User: What is the target, and where does the binder sit?

Model: It is a bacterial S-adenosylmethionine decarboxylase proenzyme, the precursor of an enzyme in polyamine synthesis. The binder, a nanobody, sits mainly against helices and neighbouring loops. All structures and binding effects here come from computation, not measurement.

User: The target sequence is: MKNQSTPTINQFVGLVKTNPFENSLEAIEQLAGSIVNDLNLNVVKKFSHTFSPKGITLIYILSESHLVIHTWPELGVIHIDLATCSFRTLEGFKKTLKHALYDYNNHSIRVKQIDIDKL

The starting nanobody, numbered sequentially along its chain, is: QVQLQESGGGLVQAGGSLRLSCVASGRSYNFKNAVWFRQAPGKERKFVAAIRGDFLSYAESVKGRFTISRDNAKNTVHLQMNSLKPEDTAVYYCHSYRFADEEEYWGKGTQVTVSS

This is the structural model for those sequences.
Amino acid sequence: MKNQSTPTINQFVGLVKTNPFENSLEAIEQLAGSIVNDLNLNVVKKFSHTFSPKGITLIYILSESHLVIHTWPELGVIHIDLATCSFRTLEGFKKTLKHALYDYNNHSIRVKQIDIDKL
Amino acid sequence: QVQLQESGGGLVQAGGSLRLSCVASGRSYNFKNAVWFRQAPGKERKFVAAIRGDFLSYAESVKGRFTISRDNAKNTVHLQMNSLKPEDTAVYYCHSYRFADEEEYWGKGTQVTVSS
Repeated sequence: MKNQSTPTINQFVGLVKTNPFENSLEAIEQLAGSIVNDLNLNVVKKFSHTFSPKGITLIYILSESHLVIHTWPELGVIHIDLATCSFRTLEGFKKTLKHALYDYNNHSIRVKQIDIDKL
Repeated sequence: QVQLQESGGGLVQAGGSLRLSCVASGRSYNFKNAVWFRQAPGKERKFVAAIRGDFLSYAESVKGRFTISRDNAKNTVHLQMNSLKPEDTAVYYCHSYRFADEEEYWGKGTQVTVSS
């Protein structure tokens, strides 16, 4: 038995290509809200920053880690980081993004799971 | 086993209104997430509206005219369609999913026809 003092963290990265998309705080909060709703995650605090001229960073602190979204509307890119202590699968994460992006036109989704213990 | 059934479609004049309903059967089912899609003849199925928990979203083409809602007491999802246009003519499908079970359900569709 190894490493009983190390927390179990499931980390996922999603790269969404979609153009055009609505790059407003309201729209990106809806995207984040759909993700946390579908994964039954509890939001503790919300932070956001809108860059000039474009781009939004949204950060949800969750009771079990975080969700971060970055947008590059000029490139048609949304980048999503999810870290959670509870069990999730890569397939579940991808399906969650697919459902959250139903209202996004002509999109593609690439996902990866990061497992620091198996690098 | 859950089956979704849409109702409320029909023929209506441009500018008119219809209210679609989606009801689950087979076993007890509580909608948390529901999505309406539509498919015109010869076209791909397209997103119309969603309710996900407390979040609402709409396709640009229906914003301000359509309203999605959920009646938790009756386990029913609705799509109120106002100011209908001939372009809204399609079969409308209800879709729901349950994260915990990783299951997705689709209804068989209801026809909406909007005449000029």

Substitutions always refer to the nanobody. What about Asn33 to Arg in CDR1, with His95 to Tyr and Tyr97 to Arg in CDR3? Asn33 hydrogen-bonds to target Asn37 and Asp38, His95 to target Tyr102, and Tyr97 to target Asp38.

Model: Predicted affinity falls sharply, and no reliable pose emerges. Bulkier or charged replacements may disrupt this polar network.

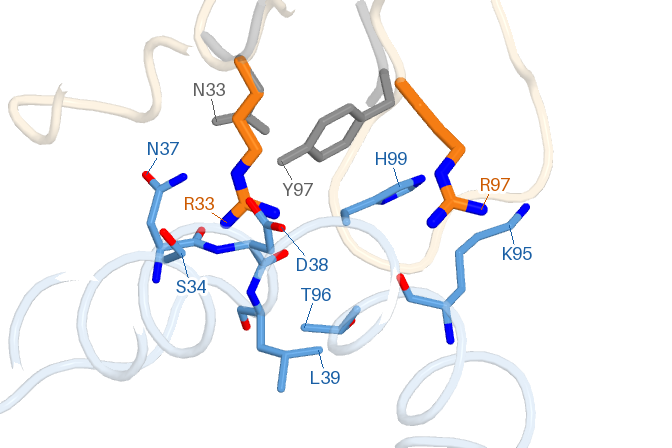
Tyr97 to Arg and Asn33 to Arg, overlaid on the parent's pose near target Asp38 and His99, with old side chains gray, new ones orange and target residues blue. In every panel, a dashed line is a polar contact in that particular model; the text follows the consensus of the predictions, so the two can differ.

User: The starting design remains the parent, the best so far. What about Tyr97 to Asp and Glu104 to Gln in CDR3? Both touch target His99.

Model: Computed binding goes far down, leaving the pose uncertain. Aspartate lacks the ring for packing and may repel target Asp38.

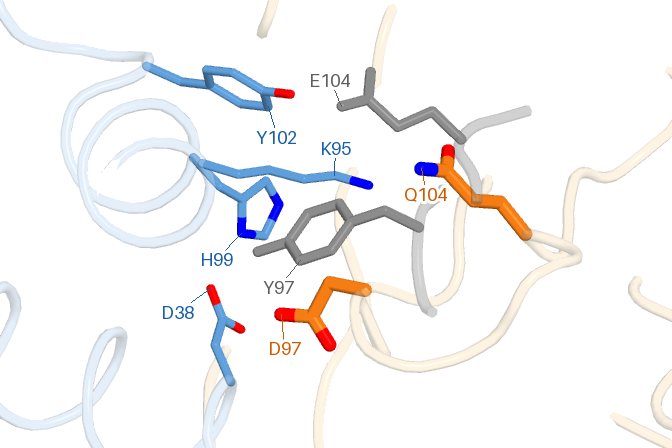
Tyr97 to Asp and Glu104 to Gln near target Asp38 and His99.

User: And Gly53 to Lys in CDR2, Phe99 to Leu in CDR3 and Glu104 to Gln? They respectively graze target Asn37, pack against target Leu39 and hydrogen-bond to target His99.

Model: The combination is predicted to be strongly deleterious, with no dependable placement. Lysine may not fit where glycine sits.

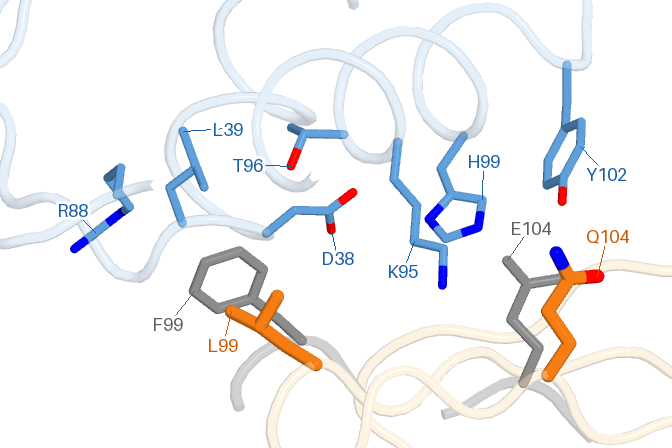
Phe99 to Leu and Glu104 to Gln, overlaid on the parent's pose near target Leu39 and His99.

User: Within CDR2, what about Gly53 to His and Leu56 to Gln? Gly53 skims target Asn37, and Leu56's backbone hydrogen-bonds to target Gln30.

Model: Predicted binding is much weaker, and the pose is unresolved. Glutamine could keep a backbone bond, so crowding at position 53 seems likelier.

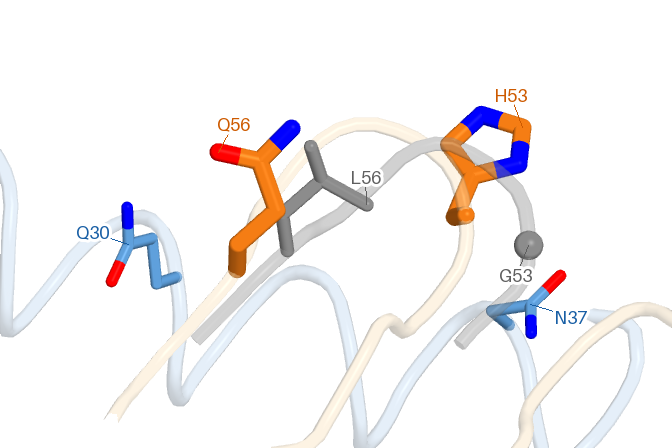
Gly53 to His and Leu56 to Gln near target Gln30 and Asn37.

User: Take Arg52 to Trp in CDR2 and Phe99 to Trp. Arg52 hydrogen-bonds to the backbone of target His99, while Phe99 rests on target Leu39.

Model: Predicted affinity falls steeply, without a convincing complex. A rigid indole probably cannot copy arginine's flexible reach to that backbone.

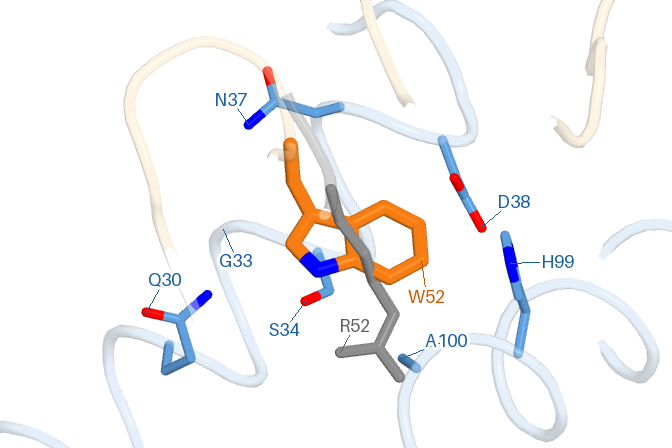
Arg52 to Trp near target Ser34, His99 and Ala100.

User: What about Arg52 to Ser and Tyr97 to Asn? Arg52 packs against target Ala100, and Tyr97 against target Asp38 and His99.

Model: This is computed to be highly unfavorable, with no settled pose. Both replacements are polar but probably too short to keep that packing.

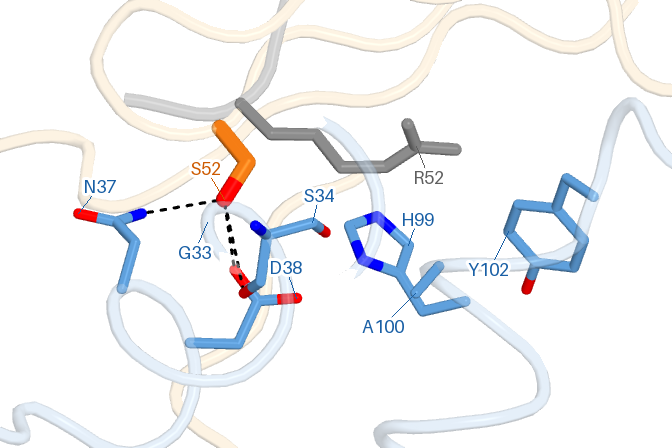
Arg52 to Ser near target His99 and Ala100.

User: And Asn33 to Asp, Arg52 to His and Phe99 to Leu? The originals contact target Asn37 and Asp38, target His99 and Ala100, and target Leu39, respectively.

Model: Computed binding drops a long way, and placement is unreliable. Asp33 would put negative charge beside target Asp38, and histidine lacks arginine's length.

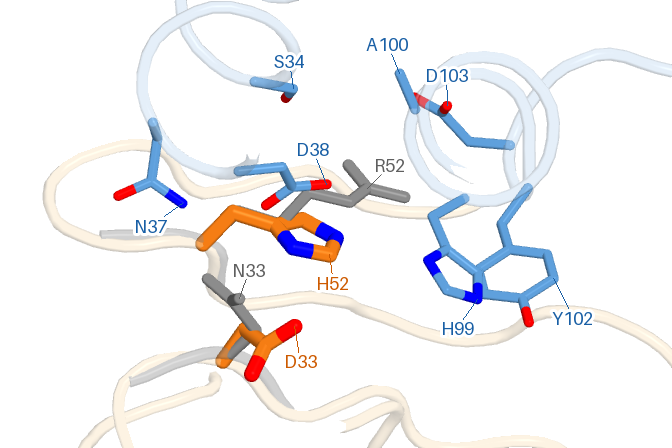
Arg52 to His and Asn33 to Asp, overlaid on the parent's pose near target Asp38 and His99.

User: Consider Ser57 to Gly in CDR2, Tyr97 to Arg and Phe99 to Tyr. Ser57 brushes target Gln30 and Asp103, while the rings meet target Asp38, His99 and Leu39.

Model: Predicted binding is far weaker, with no trustworthy pose. Losing the ring at 97 is a recurring suspect, though never isolated.

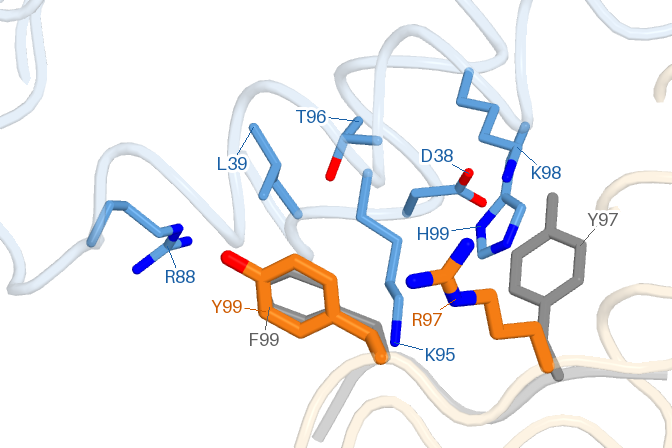
Phe99 to Tyr and Tyr97 to Arg, overlaid on the parent's pose near target Leu39 and His99.

User: What about Phe99 to Val and Glu104 to Ser? Phe99 lies against target Leu39, and Glu104 hydrogen-bonds to target His99.

Model: The pair is predicted to be very deleterious, and the complex is poorly defined. Serine may be too short to reach the target, but the cause is unclear.

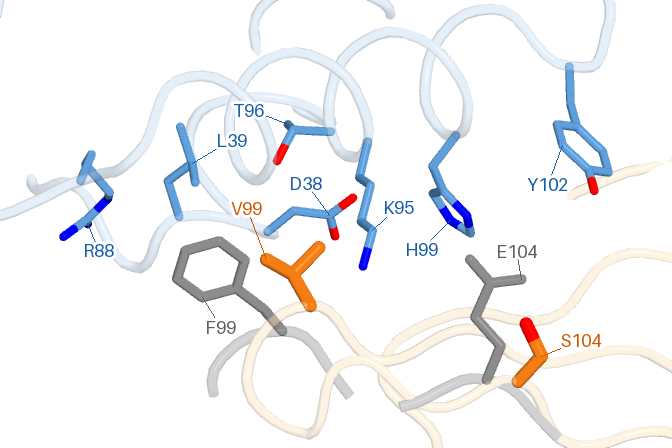
Phe99 to Val and Glu104 to Ser near target Leu39 and His99.

User: And Lys32 to Gln in CDR1, with Glu104 to Met? Lys32 hydrogen-bonds to the backbone of target Asn37, and Glu104 to target His99.

Model: Predicted affinity rises, so this design becomes the parent. Gln32 keeps that bond and adds another to target Asn37 through its own backbone. Met104 packs against target Lys95 instead of bonding to His99.

Elsewhere, Asn33 trades its bond to target Asn37 for one to target His99 and packs against both Asp38 and His99, while Tyr97 leaves target Asp38. Methionine plausibly suits the hydrocarbon stem of a lysine, but either substitution could drive the gain.

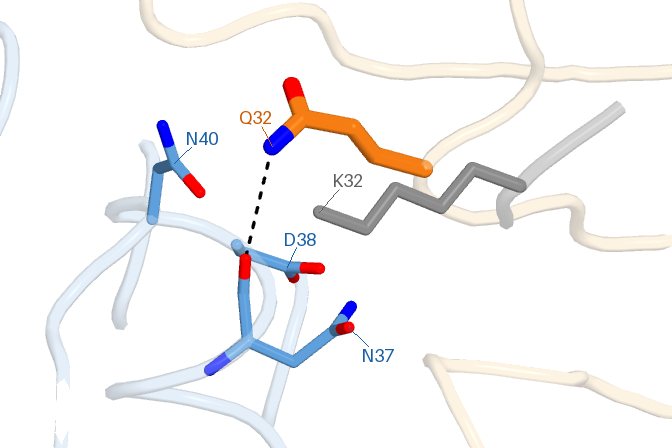
Lys32 to Gln near target Asn37, Asp38 and Asn40.

User: From this parent, what about Asn33 to Ile and Leu56 to Phe? Asn33 hydrogen-bonds to target Asp38 and His99, and Leu56's backbone to target Gln30.

Model: Computed binding goes down heavily, with no credible pose. Isoleucine has no side-chain donor or acceptor, which probably matters between these polar partners.

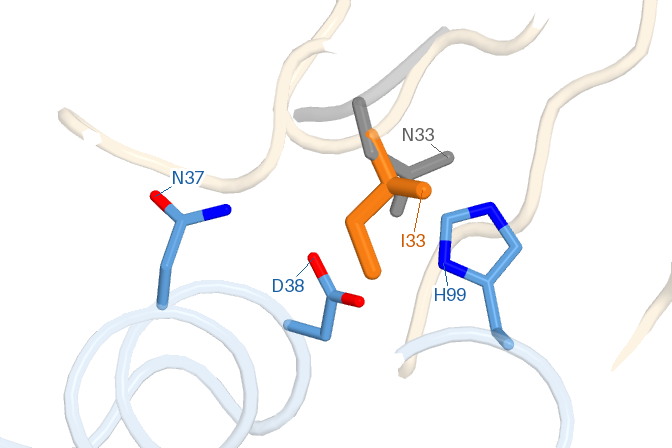
Asn33 to Ile, overlaid on the parent's pose near target Asp38 and His99.

User: And Gln32 to His, Phe55 to Arg in CDR2 and Ser57 to Lys? Gln32 bonds to target Asn37, Phe55 covers target Gln30 and Gly33, and Ser57 lightly touches target Gln30 and Asp103.

Model: The set is computed to be very unfavorable, and its placement is doubtful. Arginine may cover the helix less well than a ring.

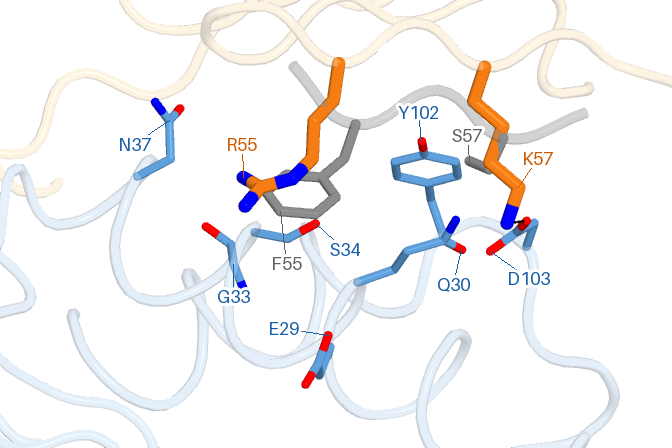
Phe55 to Arg and Ser57 to Lys near target Gln30, Gly33 and Asp103.

User: Consider Asn33 to Ala, Arg52 to Tyr and Tyr97 to Arg. All the original residues touch target His99.

Model: Predicted affinity falls a great deal, and no clear pose remains. The design probably dismantles the cluster around that histidine.

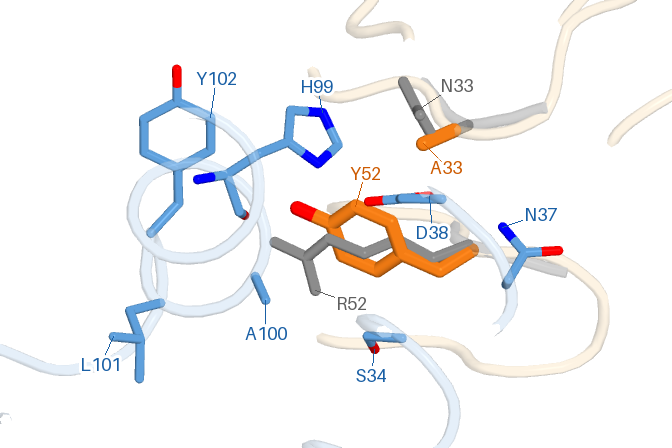
Arg52 to Tyr and Asn33 to Ala, overlaid on the parent's pose near target Asp38 and His99.

User: What about Ser57 to Val and Tyr97 to Val? Ser57 makes little contact. Tyr97 packs against target Lys95, Thr96 and His99, and hydrogen-bonds to target Thr96 and the Gly92 backbone.

Model: Predicted binding is much weaker, with an uncertain pose. Valine offers neither ring nor hydroxyl, the likely problem at 97.

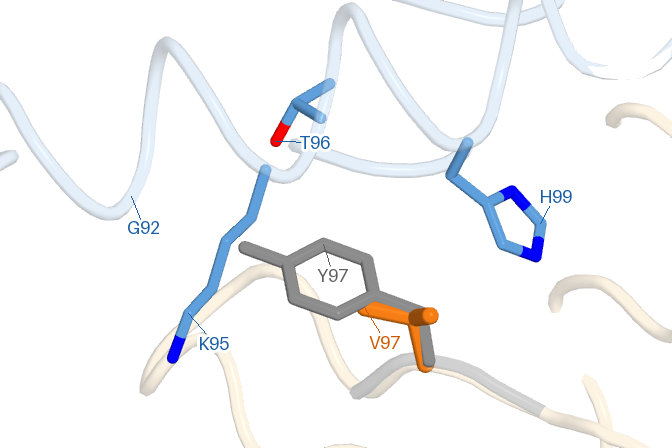
Tyr97 to Val, overlaid on the parent's pose near target Gly92, Thr96 and His99.

User: And Phe55 to Arg with Leu56 to Ile? Phe55 lies over target Gln30 and Gly33, and Leu56's backbone bonds to target Gln30.

Model: Computed binding goes down sharply. Ile56 keeps the backbone bond, but Arg55 packs only against target Gly33 and approaches the positively charged target Lys46. Gln32 loses its bond to the target Asn37 backbone, and Arg52 swaps one to target His99 for one to Ser34. Repulsion and reduced packing are plausible causes.

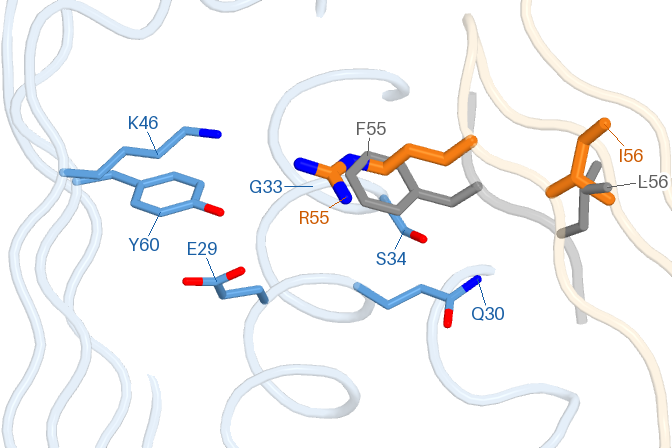
Phe55 to Arg and Leu56 to Ile near target Gln30, Gly33 and Lys46.

User: Take Arg52 to Gly, Phe55 to Ile and Ser57 to Asp. Arg52 contacts target Ser34, His99 and Ala100, Phe55 meets target Gln30 and Gly33, and Ser57 grazes target Gln30 and Asp103.

Model: These are predicted to be strongly deleterious, leaving no dependable pose. Glycine removes a side chain that bridges two target helices, which probably contributes.

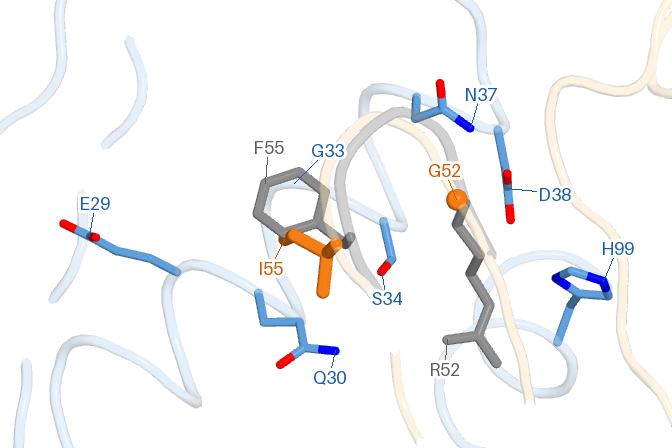
Arg52 to Gly and Phe55 to Ile, overlaid on the parent's pose near target Gly33, Ser34 and His99.

User: What about Ser28 to Asp in CDR1, Phe55 to Tyr and Phe99 to Ala? Ser28 has no lasting contact, Phe55 covers target Gln30 and Gly33, and Phe99 packs against target Leu39 and Arg88.

Model: Predicted binding is stronger, making this the new parent. Asp28 likewise makes no steady contact, Tyr55 keeps the same packing, and Ala99 touches target Leu39 but not Arg88. A ring thus seems dispensable at 99, but the contacts do not explain the gain.

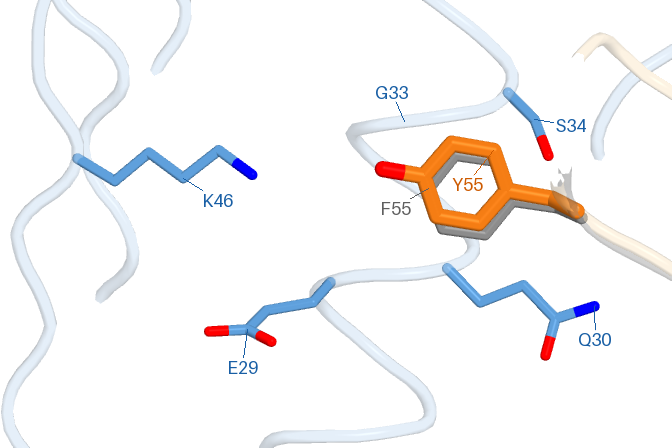
Phe55 to Tyr near target Gln30, Gly33 and Lys46.

User: And Asn33 to His with Met104 to Trp? Asn33 bonds to target Asp38 and His99, while Met104 packs against target Lys95 and Lys98.

Model: Predicted affinity falls markedly, without a reliable pose. Either ring may be too bulky for its place.

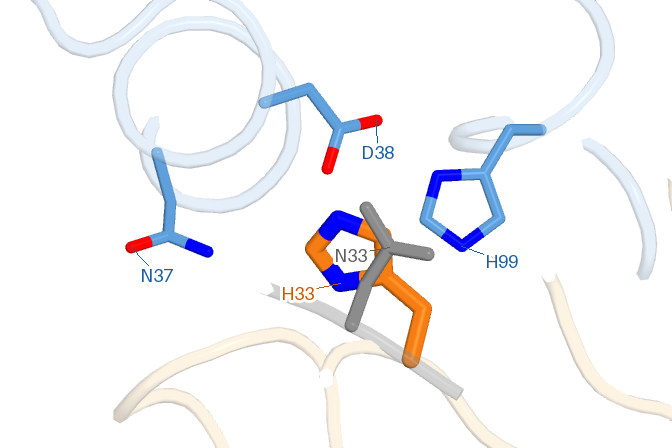
Asn33 to His near target Asn37, Asp38 and His99.

User: What about Arg52 to Tyr, Ser57 to His and Tyr97 to Arg? Arg52 and Tyr97 both contact target His99, and Ser57 skims target Gln30 and Asp103.

Model: This is computed to be highly unfavorable, and the pose is unresolved. Exchanging arginine and tyrosine probably fails because each position needs its own shape.

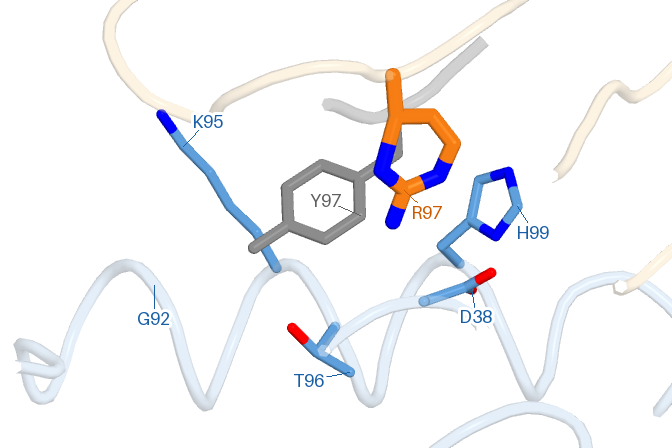
Tyr97 to Arg, overlaid on the parent's pose near target Lys95, Thr96 and His99.

User: Which design is best overall?

Model: The one carrying Ser28 to Asp, Lys32 to Gln, Phe55 to Tyr, Phe99 to Ala and Glu104 to Met. Its predicted binding is much stronger than the starting design's, with moderate confidence in the interface.

Its sequence is: QVQLQESGGGLVQAGGSLRLSCVASGRDYNFQNAVWFRQAPGKERKFVAAIRGDYLSYAESVKGRFTISRDNAKNTVHLQMNSLKPEDTAVYYCHSYRAADEEMYWGKGTQVTVSS

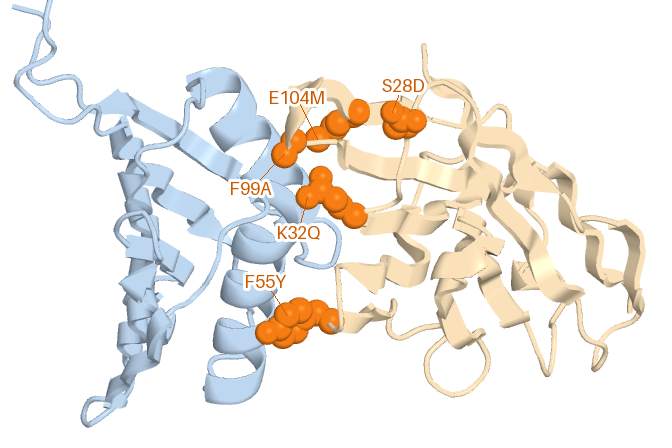
The whole final complex, with the target pale blue, the nanobody pale orange and side chains that differ from the start as orange spheres.

User: What does this target want from a binder?

Model: The predictions favor surrounding target His99 with a small amide at binder position 33, arginine at 52 and tyrosine at 97. Every design replacing one of these fares far worse, although substitutions always come in groups. Binder Val35, Phe37, Phe47 and His95 pack around target Tyr102, and binder Glu102 hydrogen-bonds to target Thr89 and Lys95.

They also favor an aromatic ring at 55 over target Gln30 and Gly33, glutamine at 32 beside target Asn37, and flexible methionine at 104 against target Lys95 and Lys98. Alanine suffices at 99. They argue against large side chains at 53, negative charge beside target Asp38 and positive charge near target Lys46.